# Mutating a nanobody against immunity protein Imm1

The target is immunity protein Imm1 from Amycolatopsis mediterranei, possibly a single domain of it. The site combines strands bearing W7, Q52 and L78 with loops bearing Y59, N60 and S79.

Target sequence: MVALDIWYRQAGPDNTHPEGATTTVDTVDELNNFIDEVLDETEGYAVPPMIQVAVSGDYNAPVLDVGLGPEYGFIQCLSADGGWSLGDAKCTGHVTYDYMAHAREIPANAEIPLEQVRVAMEQFLTTGTKPKAISWQQPADA

Starting nanobody: QVQLVESGGGLVQAEGSLRLSCLVSGDSFIGSPVGWYRQAPGKQREFVARIFNSYAIHYADSVRGRFTISKDNSKKTLYLQMGSLQPEDTAVYYCRLDAKKAYWGQGTQVTVSS

Modelled complex:
Amino acid sequence: MVALDIWYRQAGPDNTHPEGATTTVDTVDELNNFIDEVLDETEGYAVPPMIQVAVSGDYNAPVLDVGLGPEYGFIQCLSADGGWSLGDAKCTGHVTYDYMAHAREIPANAEIPLEQVRVAMEQFLTTGTKPKAISWQQPADA
Amino acid sequence: QVQLVESGGGLVQAEGSLRLSCLVSGDSFIGSPVGWYRQAPGKQREFVARIFNSYAIHYADSVRGRFTISKDNSKKTLYLQMGSLQPEDTAVYYCRLDAKKAYWGQGTQVTVSS
């Protein structure tokens, strides 16, 4: 089990850090409490939030972008193998997530049920490696 | 396409200072982790510093207190201010961006003479 550094919070009246704030979690309960806090804070928002997650102290481990909507989210792995989570392969188009007041467009077929996001994140906390609990698609070329 | 171009390397005497720059072209700079790694001759590439924003800055123990990482989102530029340089800091310094995948620059040589 590792510790995760999580980057979240949009700039605003209650957040004086223009580029967001960092939280560190090292237990499953802390991870799930953090996810629940994000979902509660953004309840009813038209555009769901996205967070960035890194393994504390392991600068060769994957970095993940994680979408946290009330029913769906996504995961994008930013490291060597890369990739988007794979949901319904037949979905087309894009959906928008909000990363600290910056719009992030993701493929609609990358959205997976929120519960699968939670399971993948628990696995990431446990292993510090790209989660195997979800299906992955290959990243588009840059 | 994403491209990273390092600059600011050179020859400097021990205890001297240098400032490295990494210009990122393409999108995704603002929300992406960006950092510096270095590789000395005959050694594996090692982590130097990484910044997500002004509050999530990490340094290797060997450079903490001597090096400062920062970025300018409007110029899409990452910086490394290196102070109190020692011969052990001699290496090729690489910029890395974690966006869709890991992107690396070509590197800039830093040589510290005794």
């Amino acid at each position: 089990m590792v510790a995760l550094d999580i980057w979240y919070r949009q700039a605003g009246p209650d957040n004086t850090h223009p580029e967001g704030a960092t939280t560190t979690v090292d237990t499953v309960d802390e991870l799930n409490n953090f996810i629940d806090e994000v979902l509660d804070e953004t309840e009813g928002y038209a555009v769901p939030p996205m967070i960035q997650v890194a393994v504390s102290g392991d600068y060769n481990a994957p970095v993940l972008d994680v979408g946290l909507g009330p029913e769906y989210g996504f995961i994008q792995c930013l490291s060597a193998d890369g990739g988007w989570s794979l949901g319904d392969a037949k979905c087309t188009g894009h959906v928008t997530y909000d990363y600290m007041a910056h719009a992030r467009e993701i493929p609609a077929n990358a959205e997976i049920p929120l519960e699968q996001v939670r399971v993948a994140m628990e696995q990431f906390l446990t292993t510090g490696t790209k989660p195997k609990a979800i299906s992955w698609q290959q990243p588009a070329d840059a | 396409q994403v491209q990273l171009v390092e600059s600011g390397g050179g020859l400097v005497q021990a205890e001297g200072s240098l400032r490295l720059s990494c210009l990122v072209s393409g999108d995704s700079f603002i929300g992406s982790p960006v950092g510096w790694y270095r590789q000395a001759p005959g050694k594996q590439r090692e982590f130097v510093a990484r910044i997500f924003n002004s509050y999530a800055i990490h340094y290797a123990d060997s450079v903490r207190g001597r090096f400062t990482i920062s970025k300018d989102n409007s110029k899409k530029t990452l910086y490394l201010q290196m102070g109190s340089l020692q011969p052990e800091d001699t290496a090729v310094y690489y910029c890395r961006l974690d966006a869709k995948k890991a992107y690396w620059g070509q590197g800039t040589q830093v040589t510290v003479s005794s």

Numbering is sequential along each chain rather than by an antibody scheme. All structures and binding effects here are computed, not measured.

At the start, the binder's CDR2 lies against target W7, its framework and CDR2 meet target Y59, and its CDR3 reaches target L78. Each step mutates the working design, the best binder so far.

## Step 1: N53R

Per the model, N53R lowers affinity. The binder's N53, in CDR2, rests against target W7 and E19, while the arginine variant cannot be placed with confidence. A long, charged side chain may fit poorly here, but no reliable contacts show why. N53 stays.

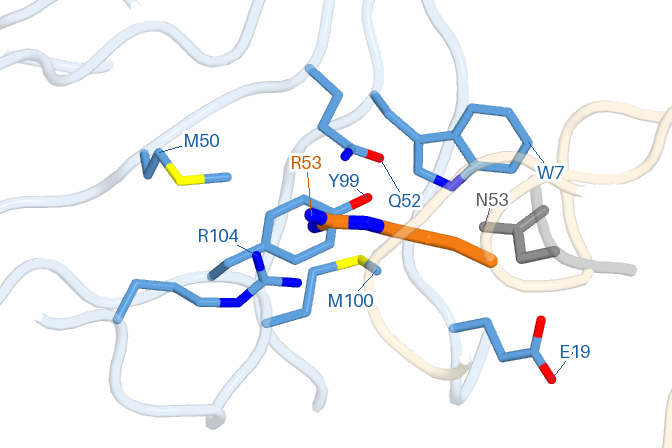
N53R laid onto the earlier pose near target W7 and E19, with the old side chain gray, the new one orange and target residues blue. In every panel, a dashed line is a polar contact in that particular model; the discussion ignores those that don't recur across predictions.

## Step 2: F52T

Compared with the working design, the binder carrying F52T shows a predicted loss of affinity. The CDR2 phenylalanine contacts target W7 and A54; with threonine, the pose is uncertain. Threonine is probably too small and polar to cover this hydrophobic patch. F52 stays.

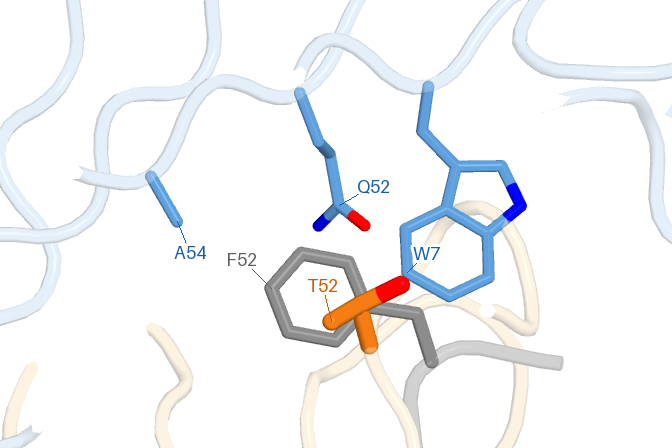
F52T laid onto the earlier pose, with target W7, Q52 and A54.

## Step 3: A102R

The predicted outcome for A102R is a large gain of affinity. The CDR3 alanine makes a backbone-to-backbone hydrogen bond with target L78. Arginine instead hydrogen-bonds to the backbone of target N60 and lies against target A80, apparently bridging two loops.

Elsewhere, binder P33 gains contact with target V63 and L78, and binder R96 bonds to the backbone of target Y59. Binder S54 and Y55 let go of target E19 and H17, respectively. A102R joins the working design.

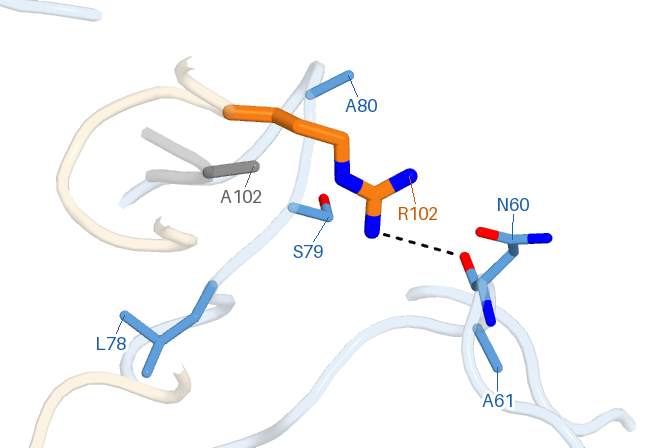
A102R with target N60, L78 and A80.

## Step 4: R102N

If R102N is introduced, binding is expected to be severely impaired. Asparagine touches target S79 in place of N60 and A80, and binder R96 also loses a hydrogen bond to target N60. Since both alanine and asparagine fare worse, arginine's reach and charged tip likely matter. R102 stays.

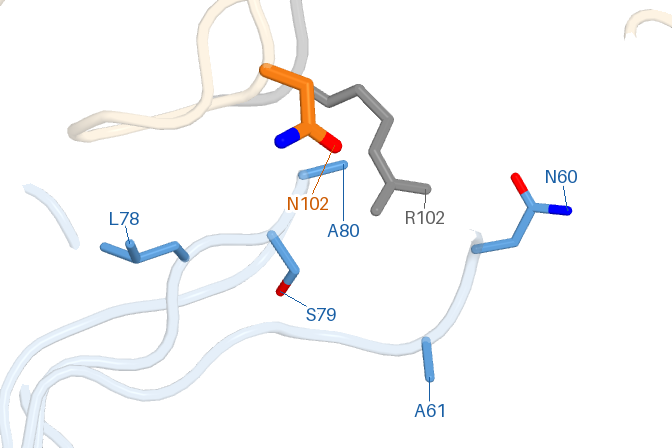
R102N with target N60, S79 and A80.

## Step 5: Y55P

Modelled affinity drops sharply after Y55P. The CDR2 tyrosine lies against target E19 and G20, whereas proline meets target Y99 and H102 in a shifted pose. Binder G31, P33 and F52 lose their contacts with target Q52, V63 and W7, respectively. Proline's constrained backbone may distort the loop. Y55 stays.

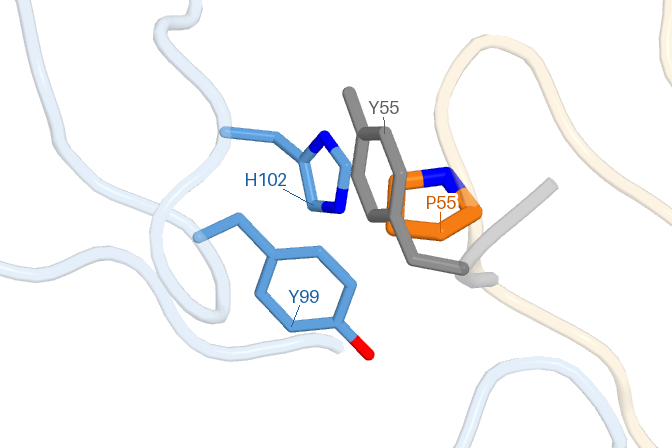
Y55P with target Y99 and H102, the old binder laid onto the new pose.

## Step 6: K100S

Against the working design, K100S shows a predicted gain in affinity. The CDR3 lysine only grazes target S79. Serine forms a backbone-to-backbone hydrogen bond with target G82, and binder A99 gains another with target S79. A small, unconstrained residue plausibly lets the two backbones approach and pair. K100S is carried forward.

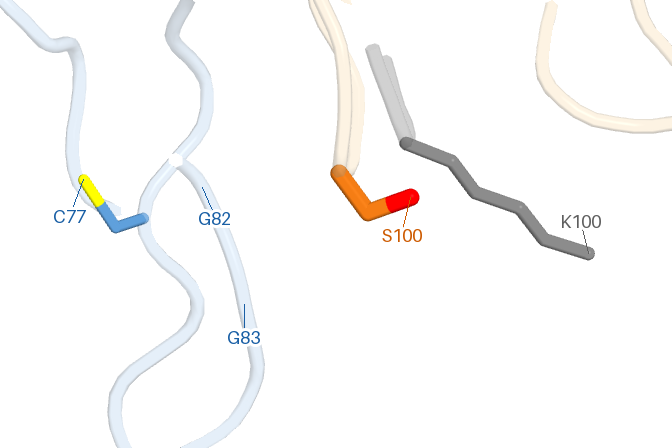
K100S with target C77, G82 and G83.

## Step 7: S54R

The prediction for S54R is essentially unchanged affinity. Neither serine nor arginine holds a steady target contact at this CDR2 position, suggesting that the side chain has room here at this stage. Binder N53 loses a hydrogen bond to target Y99 at little apparent cost. S54 stays.

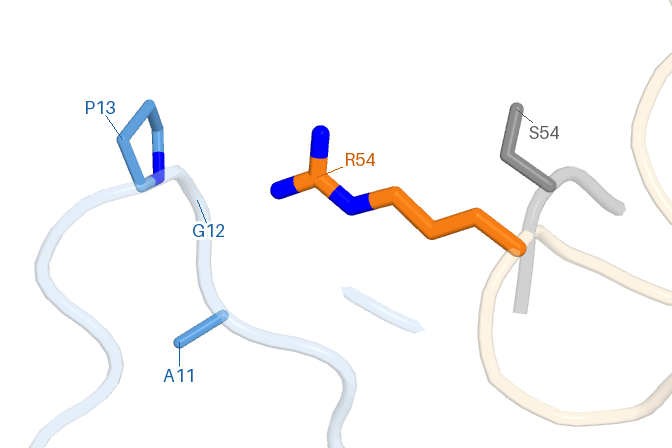
S54R with target A11, G12 and P13.

## Step 8: R50P

With R50P, binding is expected to be much weaker. The CDR2 arginine lies against target Y59, while proline makes no lasting contact. The pose shifts, separating binder G31 from target Q52, binder P33 from target V63, and binder Y37 from the backbone of target Y59. Losing arginine's packing against the ring is a likely cause, perhaps compounded by backbone strain. R50 stays.

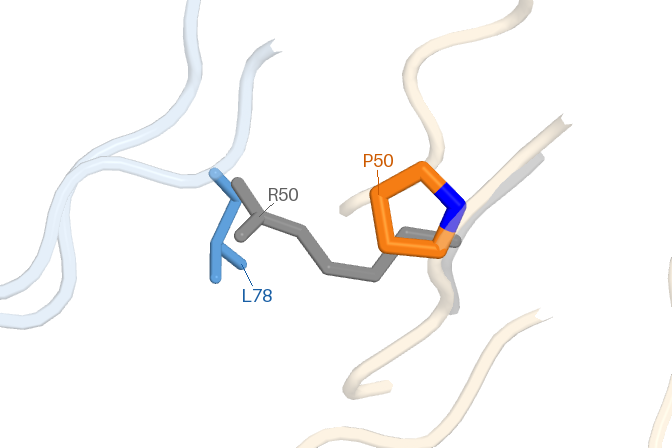
R50P with target L78, the old binder laid onto the new pose.

## Step 9: F52L

Per the model, F52L raises affinity. Phenylalanine now contacts target W7, Q52 and V63; leucine keeps W7 and Q52. Binder S54 gains a hydrogen bond to target Q52, while binder G31 loses its bond to that residue and binder N53 its bond to target Y99.

Leucine retains hydrophobic bulk that threonine lacks, and may let CDR2 settle better than the rigid ring does. F52L joins the working design.

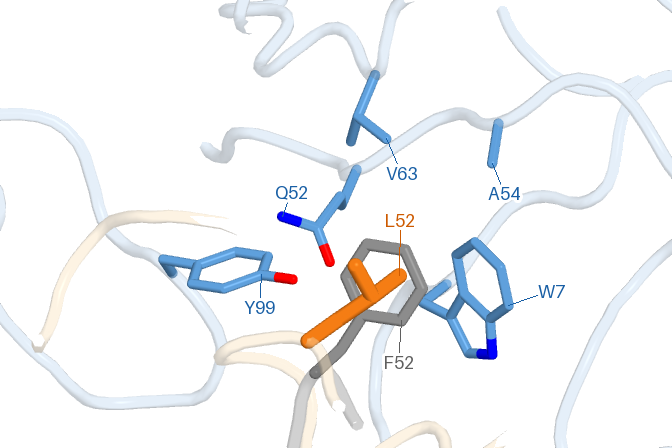
F52L with target W7, Q52 and V63.

## Step 10: R50S

Relative to the working design, R50S shows a large predicted loss of affinity. Serine scarcely reaches target Y59, the pose shifts, and binder S54 loses its hydrogen bond to target Q52. Serine lacks proline's backbone constraint, so the shared result points to the missing arginine side chain. R50 stays.

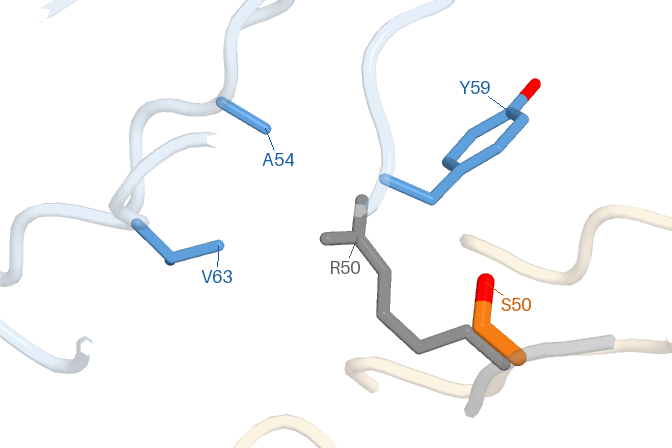
R50S with target A54, Y59 and V63.

## Step 11: S100P

The computed outcome for S100P is a loss of affinity. Proline trades serine's backbone bond with target G82 for one with target S79, and nestles against target Q76, L78, G82 and G83. Binder K101 and R102 pick up target P139 and S79, respectively, but binder D98 and A99 lose their contacts with S79.

Proline has no backbone NH and probably disturbs the pairing, which the added packing does not make up for. S100 stays.

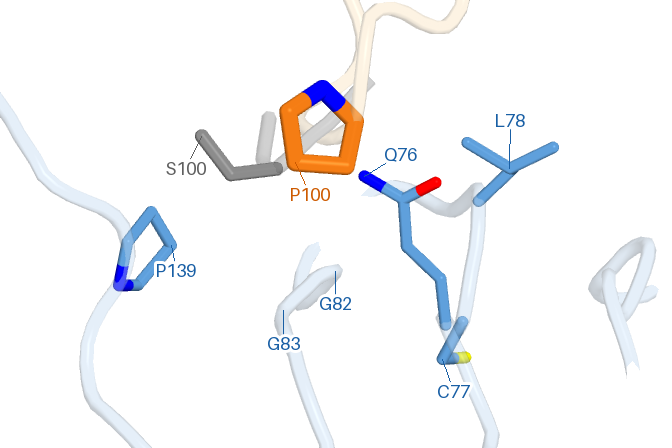
S100P with target Q76, L78, G82 and G83.

## Step 12: A56D

Introducing A56D is expected to impair binding greatly. Both residues at this CDR2 position contact target W7. Binder N53 gains contact with target M100, while binder S54 loses its bond to target Q52. The likely cost is stripping water from a carboxylate pressed against the tryptophan. A56 stays.

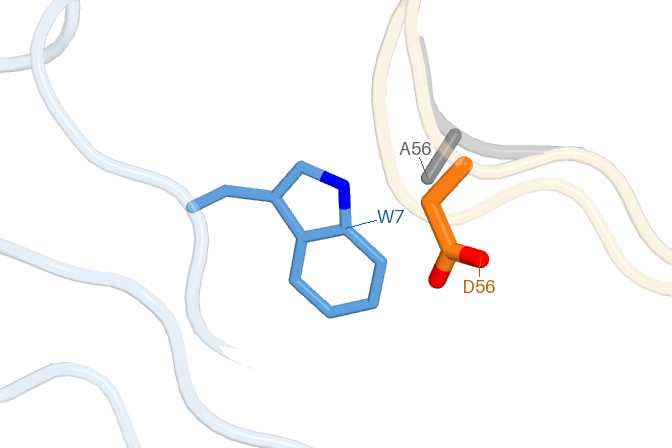
A56D with target W7.

## Step 13: Y55R

Modelled affinity moves neither up nor down appreciably after Y55R. Tyrosine now rests on target P13, and arginine only brushes target N15. The ring seems dispensable, which supports a backbone explanation for the proline result. Y55 stays.

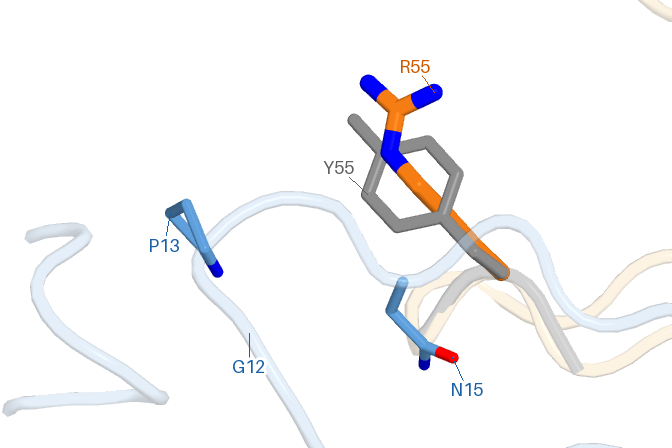
Y55R with target G12, P13 and N15.

## Step 14: D98M

Compared with the working design, D98M shows a steep predicted fall in affinity. The CDR3 aspartate sits against target S79, and the methionine variant has no dependable pose. Aspartate may help shape the loop, but the contacts do not establish this. D98 stays.

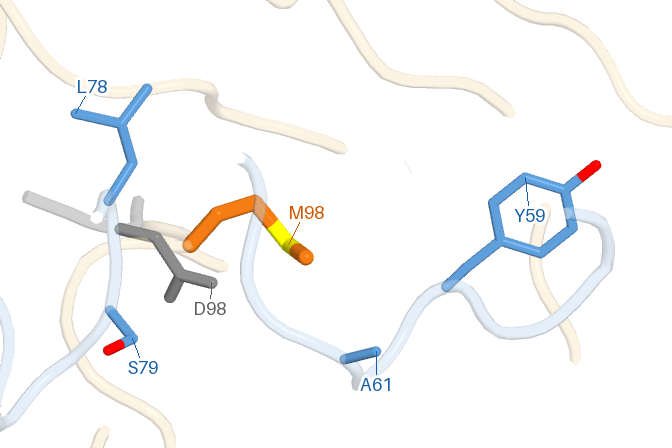
D98M with target Y59, L78 and S79.

## Step 15: A99Y

The predicted outcome for A99Y is about the same affinity. The CDR3 tyrosine keeps alanine's backbone bond with target S79 and adds contact with target L78. This position seems to contribute mainly through its backbone. The binder keeps A99.

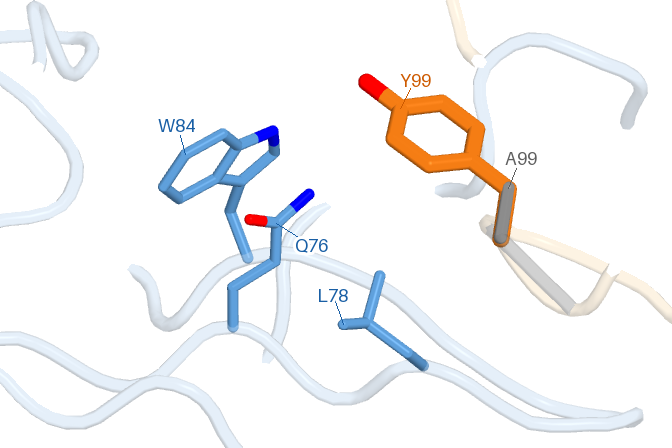
A99Y with target Q76, L78 and W84.

## Step 16: S54T

If S54T is introduced, little change in binding is expected. Serine now touches target W7 and M100 and hydrogen-bonds to target Q52. Threonine preserves these and adds packing with target Q52 and Y99, while binder N53 regains its bond to target Y99. Either small hydroxyl side chain appears sufficient. S54 stays.

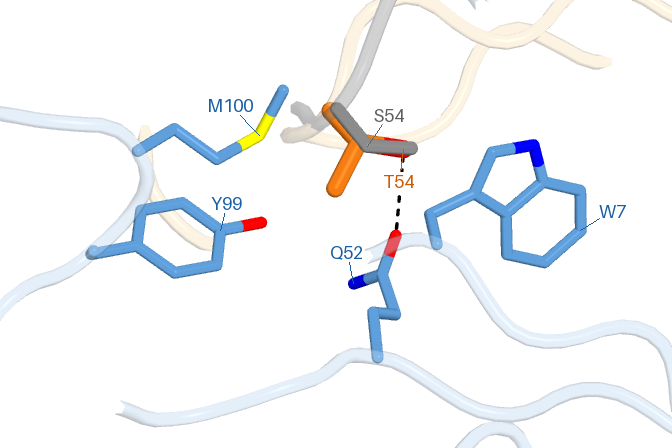
S54T with target W7, Q52, Y99 and M100.

## Step 17: I57V

Per the model, I57V leaves affinity roughly level. Neither residue at this CDR2 position steadily touches the target, so removing one carbon probably changes little at the interface. I57 stays.

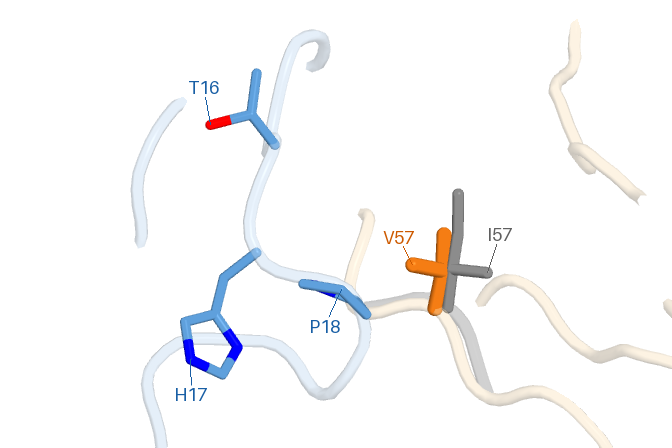
I57V with target T16, H17 and P18.

## The resulting design

The best design carries F52L, K100S and A102R. It is predicted to bind far better than the start, with a confidently modelled interface.

Final nanobody: QVQLVESGGGLVQAEGSLRLSCLVSGDSFIGSPVGWYRQAPGKQREFVARILNSYAIHYADSVRGRFTISKDNSKKTLYLQMGSLQPEDTAVYYCRLDASKRYWGQGTQVTVSS

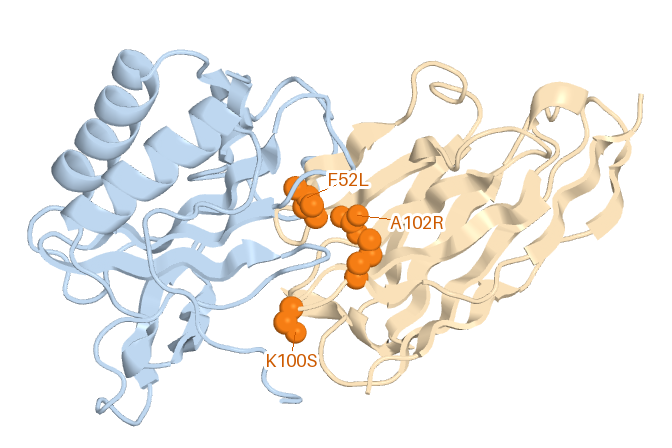
The final complex, target pale blue and binder pale orange, with side chains that differ from the start as orange spheres.

## What the target wants from a binder

Around target Y59 and N60, the predictions favor arginine at binder positions 50 and 102. R50 lies against the tyrosine, and R102 reaches the backbone of target N60. Binder Y37, F47, H58 and R96 also meet this loop, though they are untested.

Around target W7 and Q52, they favor a sizeable hydrophobic residue at binder position 52, with leucine ahead of phenylalanine. They also favor alanine over aspartate at 56 and, less surely, asparagine over arginine at 53. Serine or threonine at 54 supplies a hydrogen bond to target Q52.

Along target S79 to G82, they favor backbone pairing through binder positions 99 and 100, with serine at 100 and aspartate retained at 98. Salt bridges from binder R64 to target E19 and binder K101 to target D141 are also modelled but untested.

Binder positions 55, 57 and 99 tolerate arginine, valine and tyrosine, respectively, without clear benefit. The predictions disfavor proline at 50, 55 or 100, short replacements for R50 or R102, and added charge against target W7.